User: The target is a STAS/SEC14 domain-containing protein from Chryseobacterium: MITILNDAPENVAAFNATGEINREDFDNLVIPHVRNKVEKFDELNYLLYLDTDFTNTDVKSWLKSSLSEINNISHYNRAAIVSNDNEIQKFTDIPGFSNFKFFPKDNVYNALYWCNNGNEPEYKE

The starting antibody Fv, with heavy (H:) and light (L:) chains each numbered sequentially, is: VH: QITLKESGPTLVKPTQTLTLTCTVSGFDLTKYDMHWIRQPPGKALEWLGVIYESGSTYYNAAFMSRLTITKDNSKNQVVLTMNNMDPVDTATYYCAREDDDTLGFDYWGQGTLVTVSS VL: DIQMTQSPSSLSASVGDRVTITCKASQDISDLLAWYQQKPGKAPKLLIYDASTRHTGVPDRFSGSGYGTDFTFTISSLQPEDIATYFCQQALIDPATFGQGTKLEIK

Structure prediction before any mutation:
């Protein structure tokens, strides 16, 4: 199931994915919301929080098509995938997406901040 | 048995519009992404575009101004329309299914040679 | 777009030879690479996916390896029916992109 993260910065299209995920949820919820953000802000800042198992074969095909559809949207700016799954990390550890970042789950606020303004929060460990 | 078959004209004059139909059977078209790929004689495969299971499309930037892909799930058909054909568009045109598991093109049509000549 | 560069463009070998074809991606694609065989006048046939996994019904002599940007396809003992053109394809993202092909001939 995919839901919108309503507490995200207004210029960030942010989603939470839990349990079973299908392409219909992406096409009926994610894409319309993403298009609305692009229309309003003339750029796309995208965040996907993945709280689901990558070993589900539907997740693998879903990730490829979702990344392709997001990449197809004009005015793409920043994208983040937030997950602790090492198999998903293999897909998102690709340097060709210059504005694409992978974040662990405990860094979700850093991911939202970066999607919002291109910076990572300054903090002293 | 999964089958894909391209049908349409084999000869097109320059400037005309090409319409090719891919008819599928043996699988649920609503659950797969469908691609069009062409191959000029003796040359490499050239990806034209995809229609995702949702009905959203993505086109090769080189063709996007003259390329349309549509589908009719009730007829098991995926349709390629390509405007303003030119002799350089002479190629064998394939429809292909993207497999969910392998992410490769596991089933292809036999292909149809389209010749663009005056 | 992700560019796929294939080497060599053509190759001539004898029955029983070991044949090696390479493919290089312009960026890291992890193991999301497919290999196809295309016989003259026919559609491509999927042989290998995920860089190294044989598709159903593909003989053991066909194998693949690699991760990231550099990939290798091998025919361990060339057979007469292996005369074809072989293509790599990145399966990470659309647009799908193909290597230019390697035409394999038997001496």
């Amino acid at each position: 199931m995919i839901t919108i993260l309503n507490d995200a910065p207004e210029n960030v299209a942010a989603f939470n994915a839990t349990g079973e995920i299908n392409r219909e949820d992406f096409d009926n919820l994610v894409i319309p919301h993403v298009r609305n953000k692009v229309e309003k802000f003339d750029e796309l800042n995208y965040l996907l929080y993945l709280d689901t198992d990558f070993t589900n074969t539907d997740v693998k095909s879903w990730l490829k098509s979702s990344l392709s559809e997001i990449n197809n949207i004009s005015h793409y700016n920043r994208a983040a995938i937030v997950s602790n799954d090492n198999e998903i990390q293999k897909f998102t550890d690709i340097p060709g997406f210059s504005n694409f970042k992978f974040f662990p789950k405990d860094n979700v606020y850093n991911a939202l901040y970066w999607c919002n303004n291109g910076n990572e929060p300054e903090y002293k460990e | 048995q999964i089958t894909l078959k391209e049908s349409g004209p084999t000869l097109v004059k320059p400037t005309q519009t090409l319409t090719l139909t891919c008819t599928v059977s043996g699988f649920d078209l609503t659950k797969y992404d469908m691609h069009w790929i062409r191959q000029p004689p003796g040359k490499a495969l050239e990806w034209l575009g995809v229609i995702y299971e949702s009905g959203s499309t993505y086109y090769n930037a080189a063709f996007m101004s003259r390329l349309t892909i549509t589908k009719d799930n009730s007829k098991n058909q995926v349709v390629l329309t390509m405007n303003n054909m030119d002799p350089v568009d002479t190629a064998t045109y394939y429809c292909a299914r993207e497999d969910d598991d392998t992410l490769g093109f596991d089933y292809w049509g036999q292909g149809t040679l389209v010749t663009v000549s005056s | 777009d992700i560019q796929m560069t294939q080497s060599p463009s053509s190759l001539s070998a004898s029955v029983g030879d070991r044949v090696t074809i390479t493919c290089k991606a312009s960026q890291d694609i992890s193991d999301l690479l497919a290999w196809y065989q295309q016989k003259p006048g026919k559609a491509p046939k999927l042989l290998i996916y995920d860089a190294s996994t044989r598709h159903t019904g593909v003989p053991d002599r066909f194998s693949g390896s690699g991760y990231g940007t550099d990939f290798t396809f091998t025919i361990s003992s060339l057979q007469p029916e292996d005369i074809a053109t072989y293509f790599c394809q990145q399966a990470l993202i659309d647009p799908a992109t193909f290597g230019q092909g390697t035409k394999l001939e038997i001496k």

Advisor: All structures and binding outcomes here are computed, not measured in a laboratory.

User: What do H:Y52M, H:S54R and H:L103V do to the starting template?

Advisor: They are predicted to impair binding severely. In the template, H:Y52 rests against target E69, H:S54 hydrogen-bonds to target D27, and H:L103 lies along target K60, S61 and K64. Arginine may crowd the serine's site and valine may fall short, but the design has no reliable pose to confirm either.

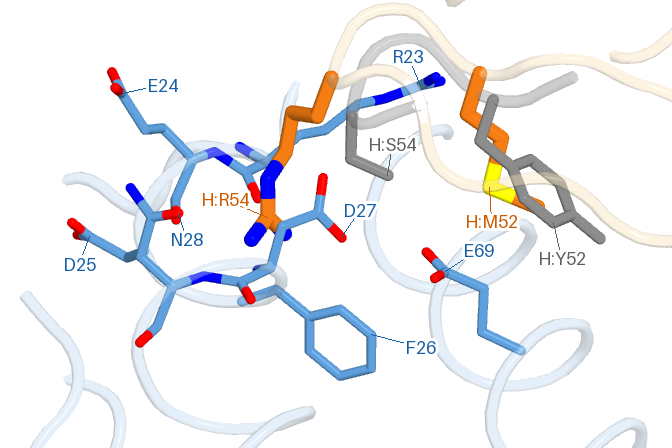
H:S54R and H:Y52M on the template's pose near target D27 and E69, with old side chains gray, new ones orange and target residues blue. Dashes in these pictures mark polar contacts in a single prediction; some don't hold up in repeat predictions, and the text doesn't count them.

User: What about H:E98Q, L:I93F and L:D94F?

Advisor: This design is expected to be a much weaker binder. Glutamine cannot keep the salt bridge from H:E98 to target K64. The phenylalanines may be too bulky around target S68, which both original light-chain residues touch, though their placement is uncertain.

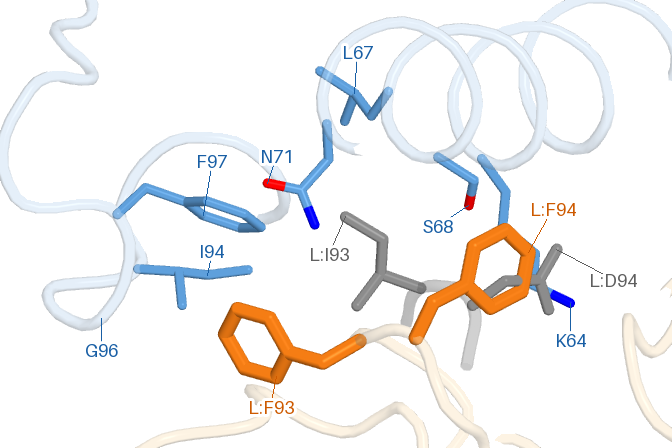
L:I93F and L:D94F on the template's pose near target S68, N71 and F97.

User: And H:Y58F, H:D101I and L:D94M?

Advisor: The modelled interface deteriorates sharply. Originally, H:Y58 touches target N72, H:D101 grazes target T57 and K60, and L:D94 has a backbone hydrogen bond with target S68. No dependable pose emerges, but removing two acids may be costly against this lysine-bearing surface.

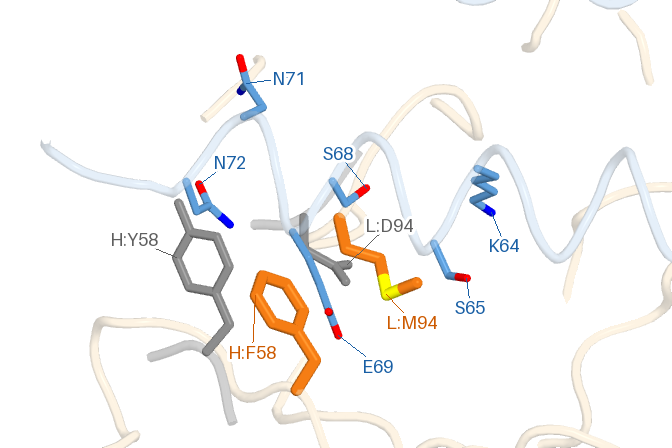
L:D94M and H:Y58F near target K64, S68 and N72.

User: How does H:D100E fare alone?

Advisor: It is predicted to impair binding greatly. H:D100 sits close to another acid, target D58. Glutamate keeps that charge on a longer arm, possibly worsening the repulsion, although its contacts cannot be assigned.

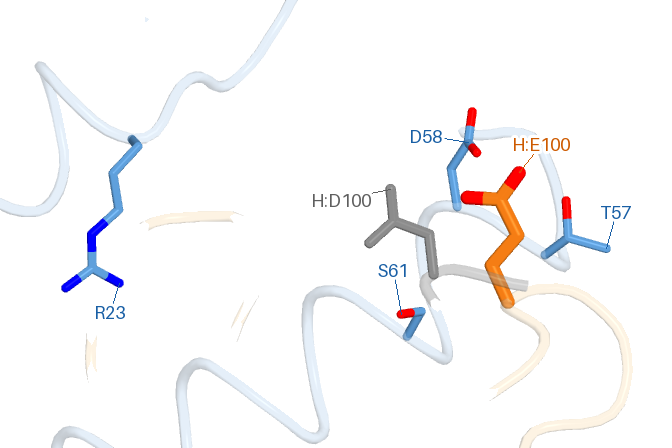
H:D100E near target R23, D58 and S61.

User: What happens with H:L103Y, L:Q27L and L:L92M?

Advisor: A far weaker binder is expected. The replaced residues contact the target's K60–K64 stretch, G96 and I94, respectively. Tyrosine may fit that helical stretch less well than leucine, but with three mutations and an uncertain pose, the cause stays open.

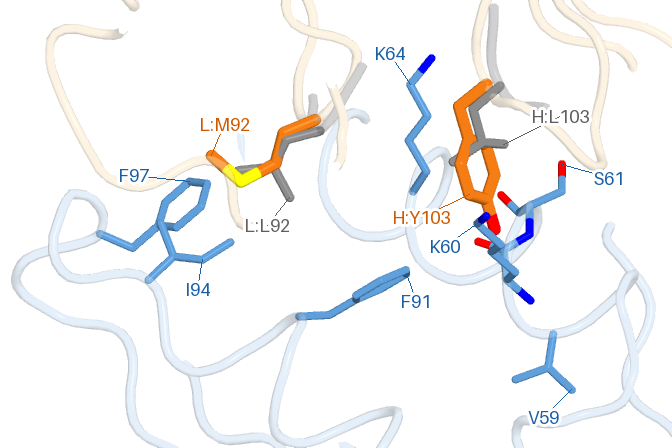
L:L92M and H:L103Y on the template's pose near target K60, K64 and I94.

User: And H:Y52D by itself?

Advisor: The modelled interface deteriorates badly, leaving no trustworthy pose. A ring lying against target E69 becomes a short acid, which probably both loses packing and repels the glutamate.

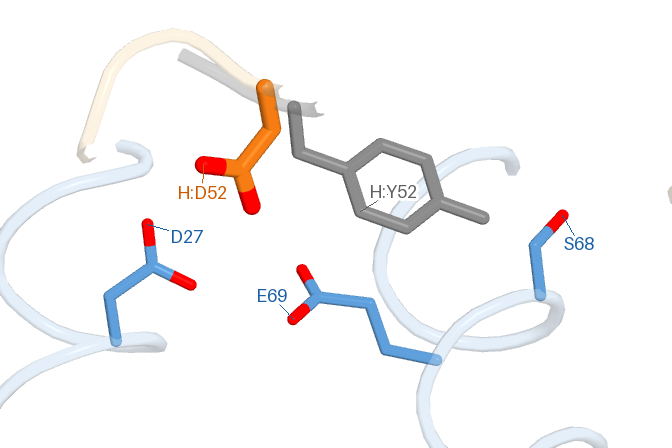
H:Y52D on the template's pose near target D27, S68 and E69.

User: What do H:L103F, L:L92F and L:D94N give?

Advisor: This design is expected to bind much more weakly. Rigid rings replace the leucines beside target K60 and I94, while the residue against target S68 loses its charge. Crowding is plausible, but the new contacts are unresolved.

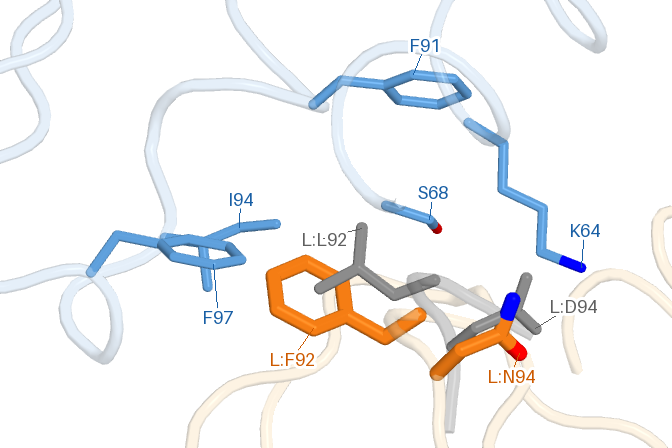
L:L92F and L:D94N on the template's pose near target S68, F91 and I94.

User: What about H:E53W, L:L92F and L:D94H?

Advisor: They are predicted to impair binding heavily. Tryptophan gives up the salt bridge from H:E53 to target R23, and the residues facing target I94 and S68 both grow. Lost charge pairing or added bulk could explain why the antibody finds no convincing position.

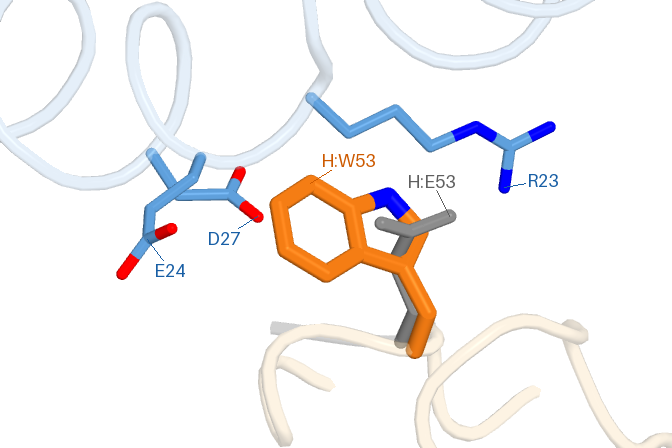
H:E53W on the template's pose near target R23, E24 and D27.

User: How about H:S54G, H:S56E and L:A91Y?

Advisor: The modelled interface deteriorates greatly, and the pose becomes uncertain. Glycine lacks the serine hydroxyl for bonding to target D27. H:S56 and L:A91 only skim target E69 and K64, respectively, so glutamate may introduce repulsion and tyrosine may lack room.

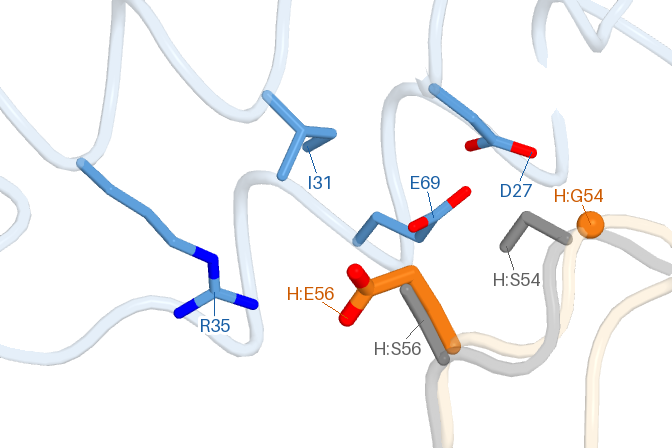
H:S54G and H:S56E on the template's pose near target D27, R35 and E69.

User: What does L:L32Y do alone?

Advisor: On this template, it is expected to give a much weaker binder. L:L32 leans against target F91. The larger tyrosine may not fit with the surrounding loops as they stand, but there is no reliable pose to show why.

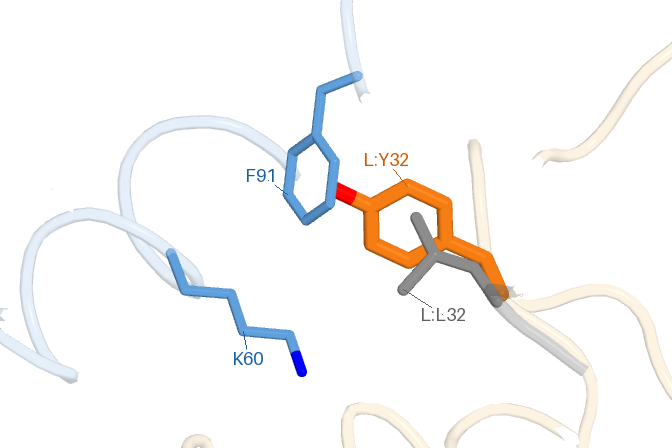
L:L32Y on the template's pose near target K60 and F91.

User: And H:Y58L?

Advisor: It is predicted to improve binding, and this design becomes the template. Leucine keeps the contact with target N72, suggesting that an aromatic ring is unnecessary here. Elsewhere, H:D33 loses its salt bridge to target R23 and L:D94 its packing against target S68, so the contacts do not explain the gain.

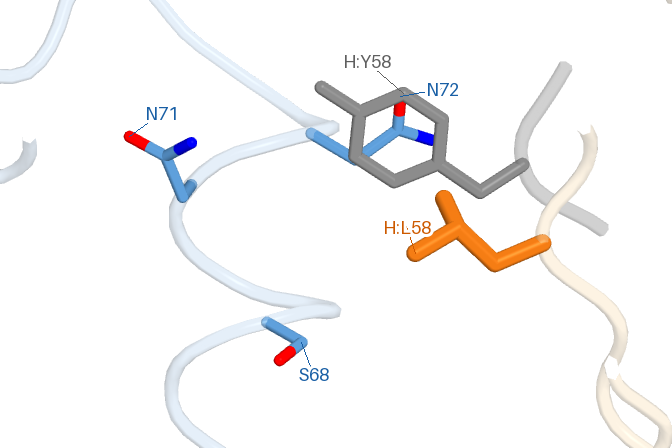
H:Y58L near target S68, N71 and N72.

User: What follows from H:Y52R, H:E53Y and H:S56R?

Advisor: A weaker binder is expected, so the template stays. H:R52 trades tyrosine's packing against target R23, S65 and E69 for a salt bridge to E69. H:R56 replaces a hydrogen bond to target D27 with bridges to D27 and E69. H:Y53 still touches target R23 and adds hydrogen bonds to the backbone of R23 and E24.

Even H:D33 and H:D100 gain bridges to target R23. However, H:R52 sits near target R23 and H:R56 near target R35, so repulsion may outweigh the new pairings.

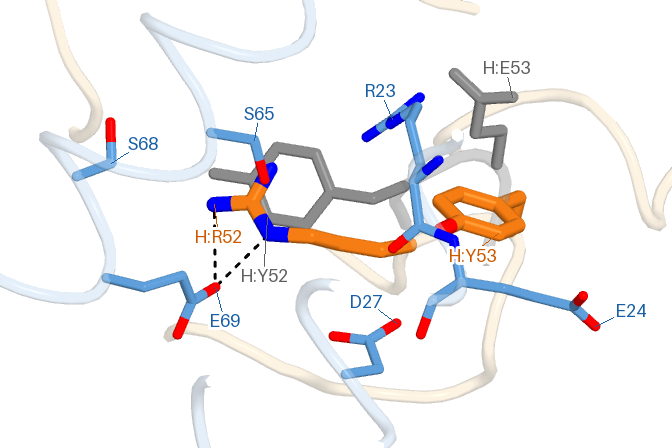
H:Y52R and H:E53Y near target R23, E24 and E69.

User: What about H:L58I, H:D100N and H:D101R?

Advisor: The modelled interface improves, and all three enter the template. H:I58 reaches target S68 and E69 as well as N72. Neutral H:N100 settles against target D58, where aspartate brought a like charge. H:R101 loses a backbone hydrogen bond to target K60 and hardly meets it. Broader packing and reduced repulsion probably help, though neither is tested separately.

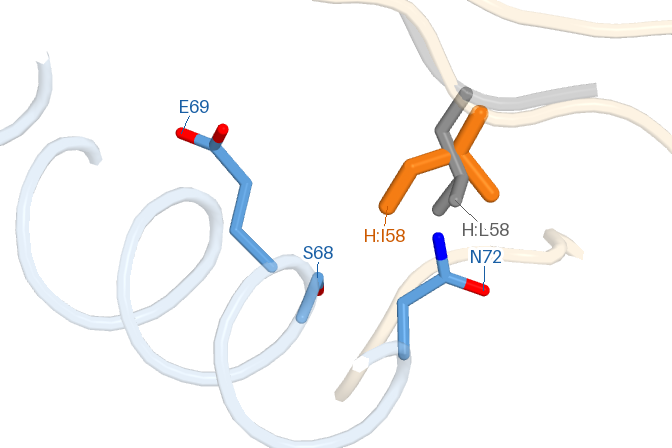
H:L58I near target S68, E69 and N72.

User: How do H:L103Y, L:D50K and L:D94T fare?

Advisor: They are predicted to impair binding severely. In the template, L:D50 and L:D94 form salt bridges with target K60 and K64, respectively, and H:L103 lies against both lysines. Reversing one charge and removing the other probably dismantles this arrangement, though no clear pose remains to inspect.

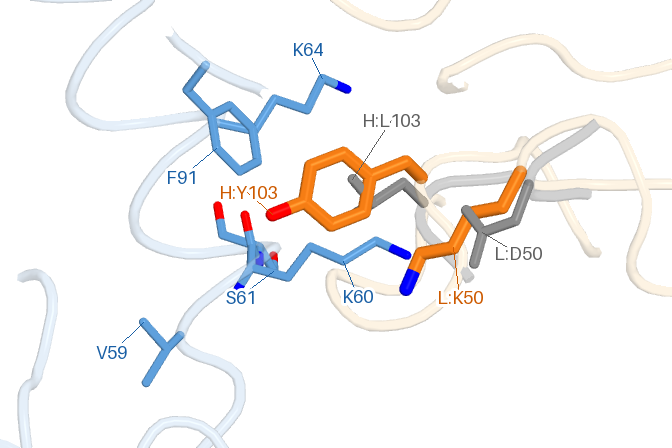
H:L103Y and L:D50K on the template's pose near target K60, S61 and K64.

User: And H:R101D, L:S30G and L:L32Y?

Advisor: This design is expected to be a stronger binder and becomes the template. L:Y32 contacts target K60, F91 and I94, where leucine met K90 and F91. L:G30 gives up serine's contact with target K90 and just brushes I94, while the restored H:D101 sits near target D58 despite their like charges.

Elsewhere, L:L92 gains target F97, L:I93 exchanges target N71 for L67, and H:E98 loses packing against target K64. Since L:L32Y alone fares badly on the starting template, context seems to matter. Glycine may make room for the ring, but no design isolates that effect.

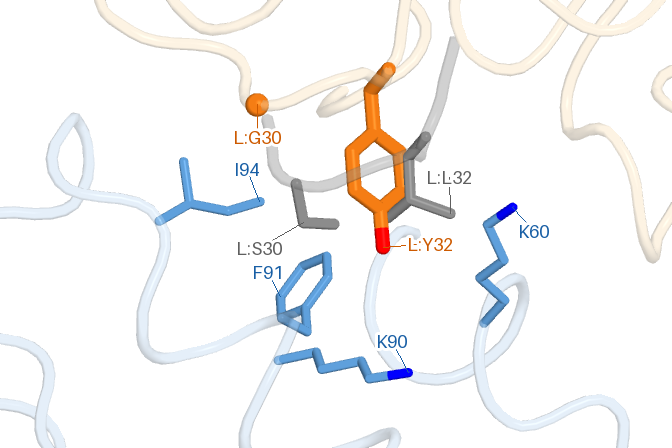
L:L32Y and L:S30G near target K60, K90, F91 and I94.

User: What do H:Y52K, H:S54E and H:N100L do?

Advisor: The modelled interface deteriorates sharply, and the template is kept. The mutations remove a ring lying against target S65 and E69, along with the side chains that hydrogen-bond to target D27 and D58. H:E54 may also repel target D27, although the new arrangement is uncertain.

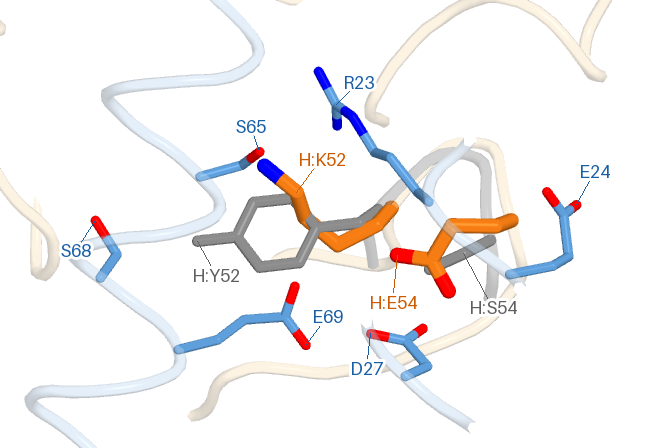
H:Y52K and H:S54E on the template's pose near target R23, D27 and E69.

User: Which design is best overall?

Advisor: The current template, carrying H:Y58I, H:D100N, L:S30G and L:L32Y, is expected to be a much stronger binder than the start: VH: QITLKESGPTLVKPTQTLTLTCTVSGFDLTKYDMHWIRQPPGKALEWLGVIYESGSTIYNAAFMSRLTITKDNSKNQVVLTMNNMDPVDTATYYCAREDNDTLGFDYWGQGTLVTVSS VL: DIQMTQSPSSLSASVGDRVTITCKASQDIGDYLAWYQQKPGKAPKLLIYDASTRHTGVPDRFSGSGYGTDFTFTISSLQPEDIATYFCQQALIDPATFGQGTKLEIK

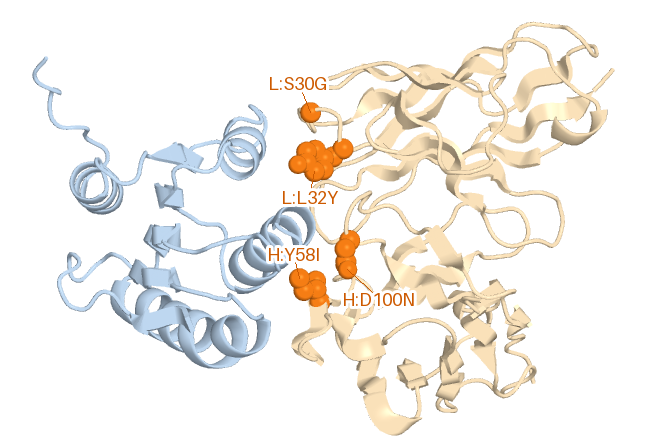
The final complex, with the target pale blue, the binder pale orange and side chains that differ from the start as orange spheres.

User: What does this target want from a binder?

Advisor: The predictions favor acids facing its basic residues: H:D33 and H:E53 at target R23, L:D50 at target K60, and H:E98 and L:D94 at target K64. Its acids mostly suit neutral partners: H:S54 and H:S56 at target D27, H:Y52 at target E69, and H:N100 at target D58.

For packing, they favor a branched aliphatic residue at H:58, leucine at H:103, and L:L92 and L:I93 against the target's hydrophobic L67, F91, I94 and F97. L:Y32 joins that patch, but is favored only in a background that includes L:G30, H:I58 and H:N100.

The clearest things to avoid are aspartate at H:52 and glutamate at H:100, each tested alone. Combined mutations argue more tentatively against basic residues at H:52, aromatic rings at H:103 or L:92, and removing the acids that pair with the target's lysines.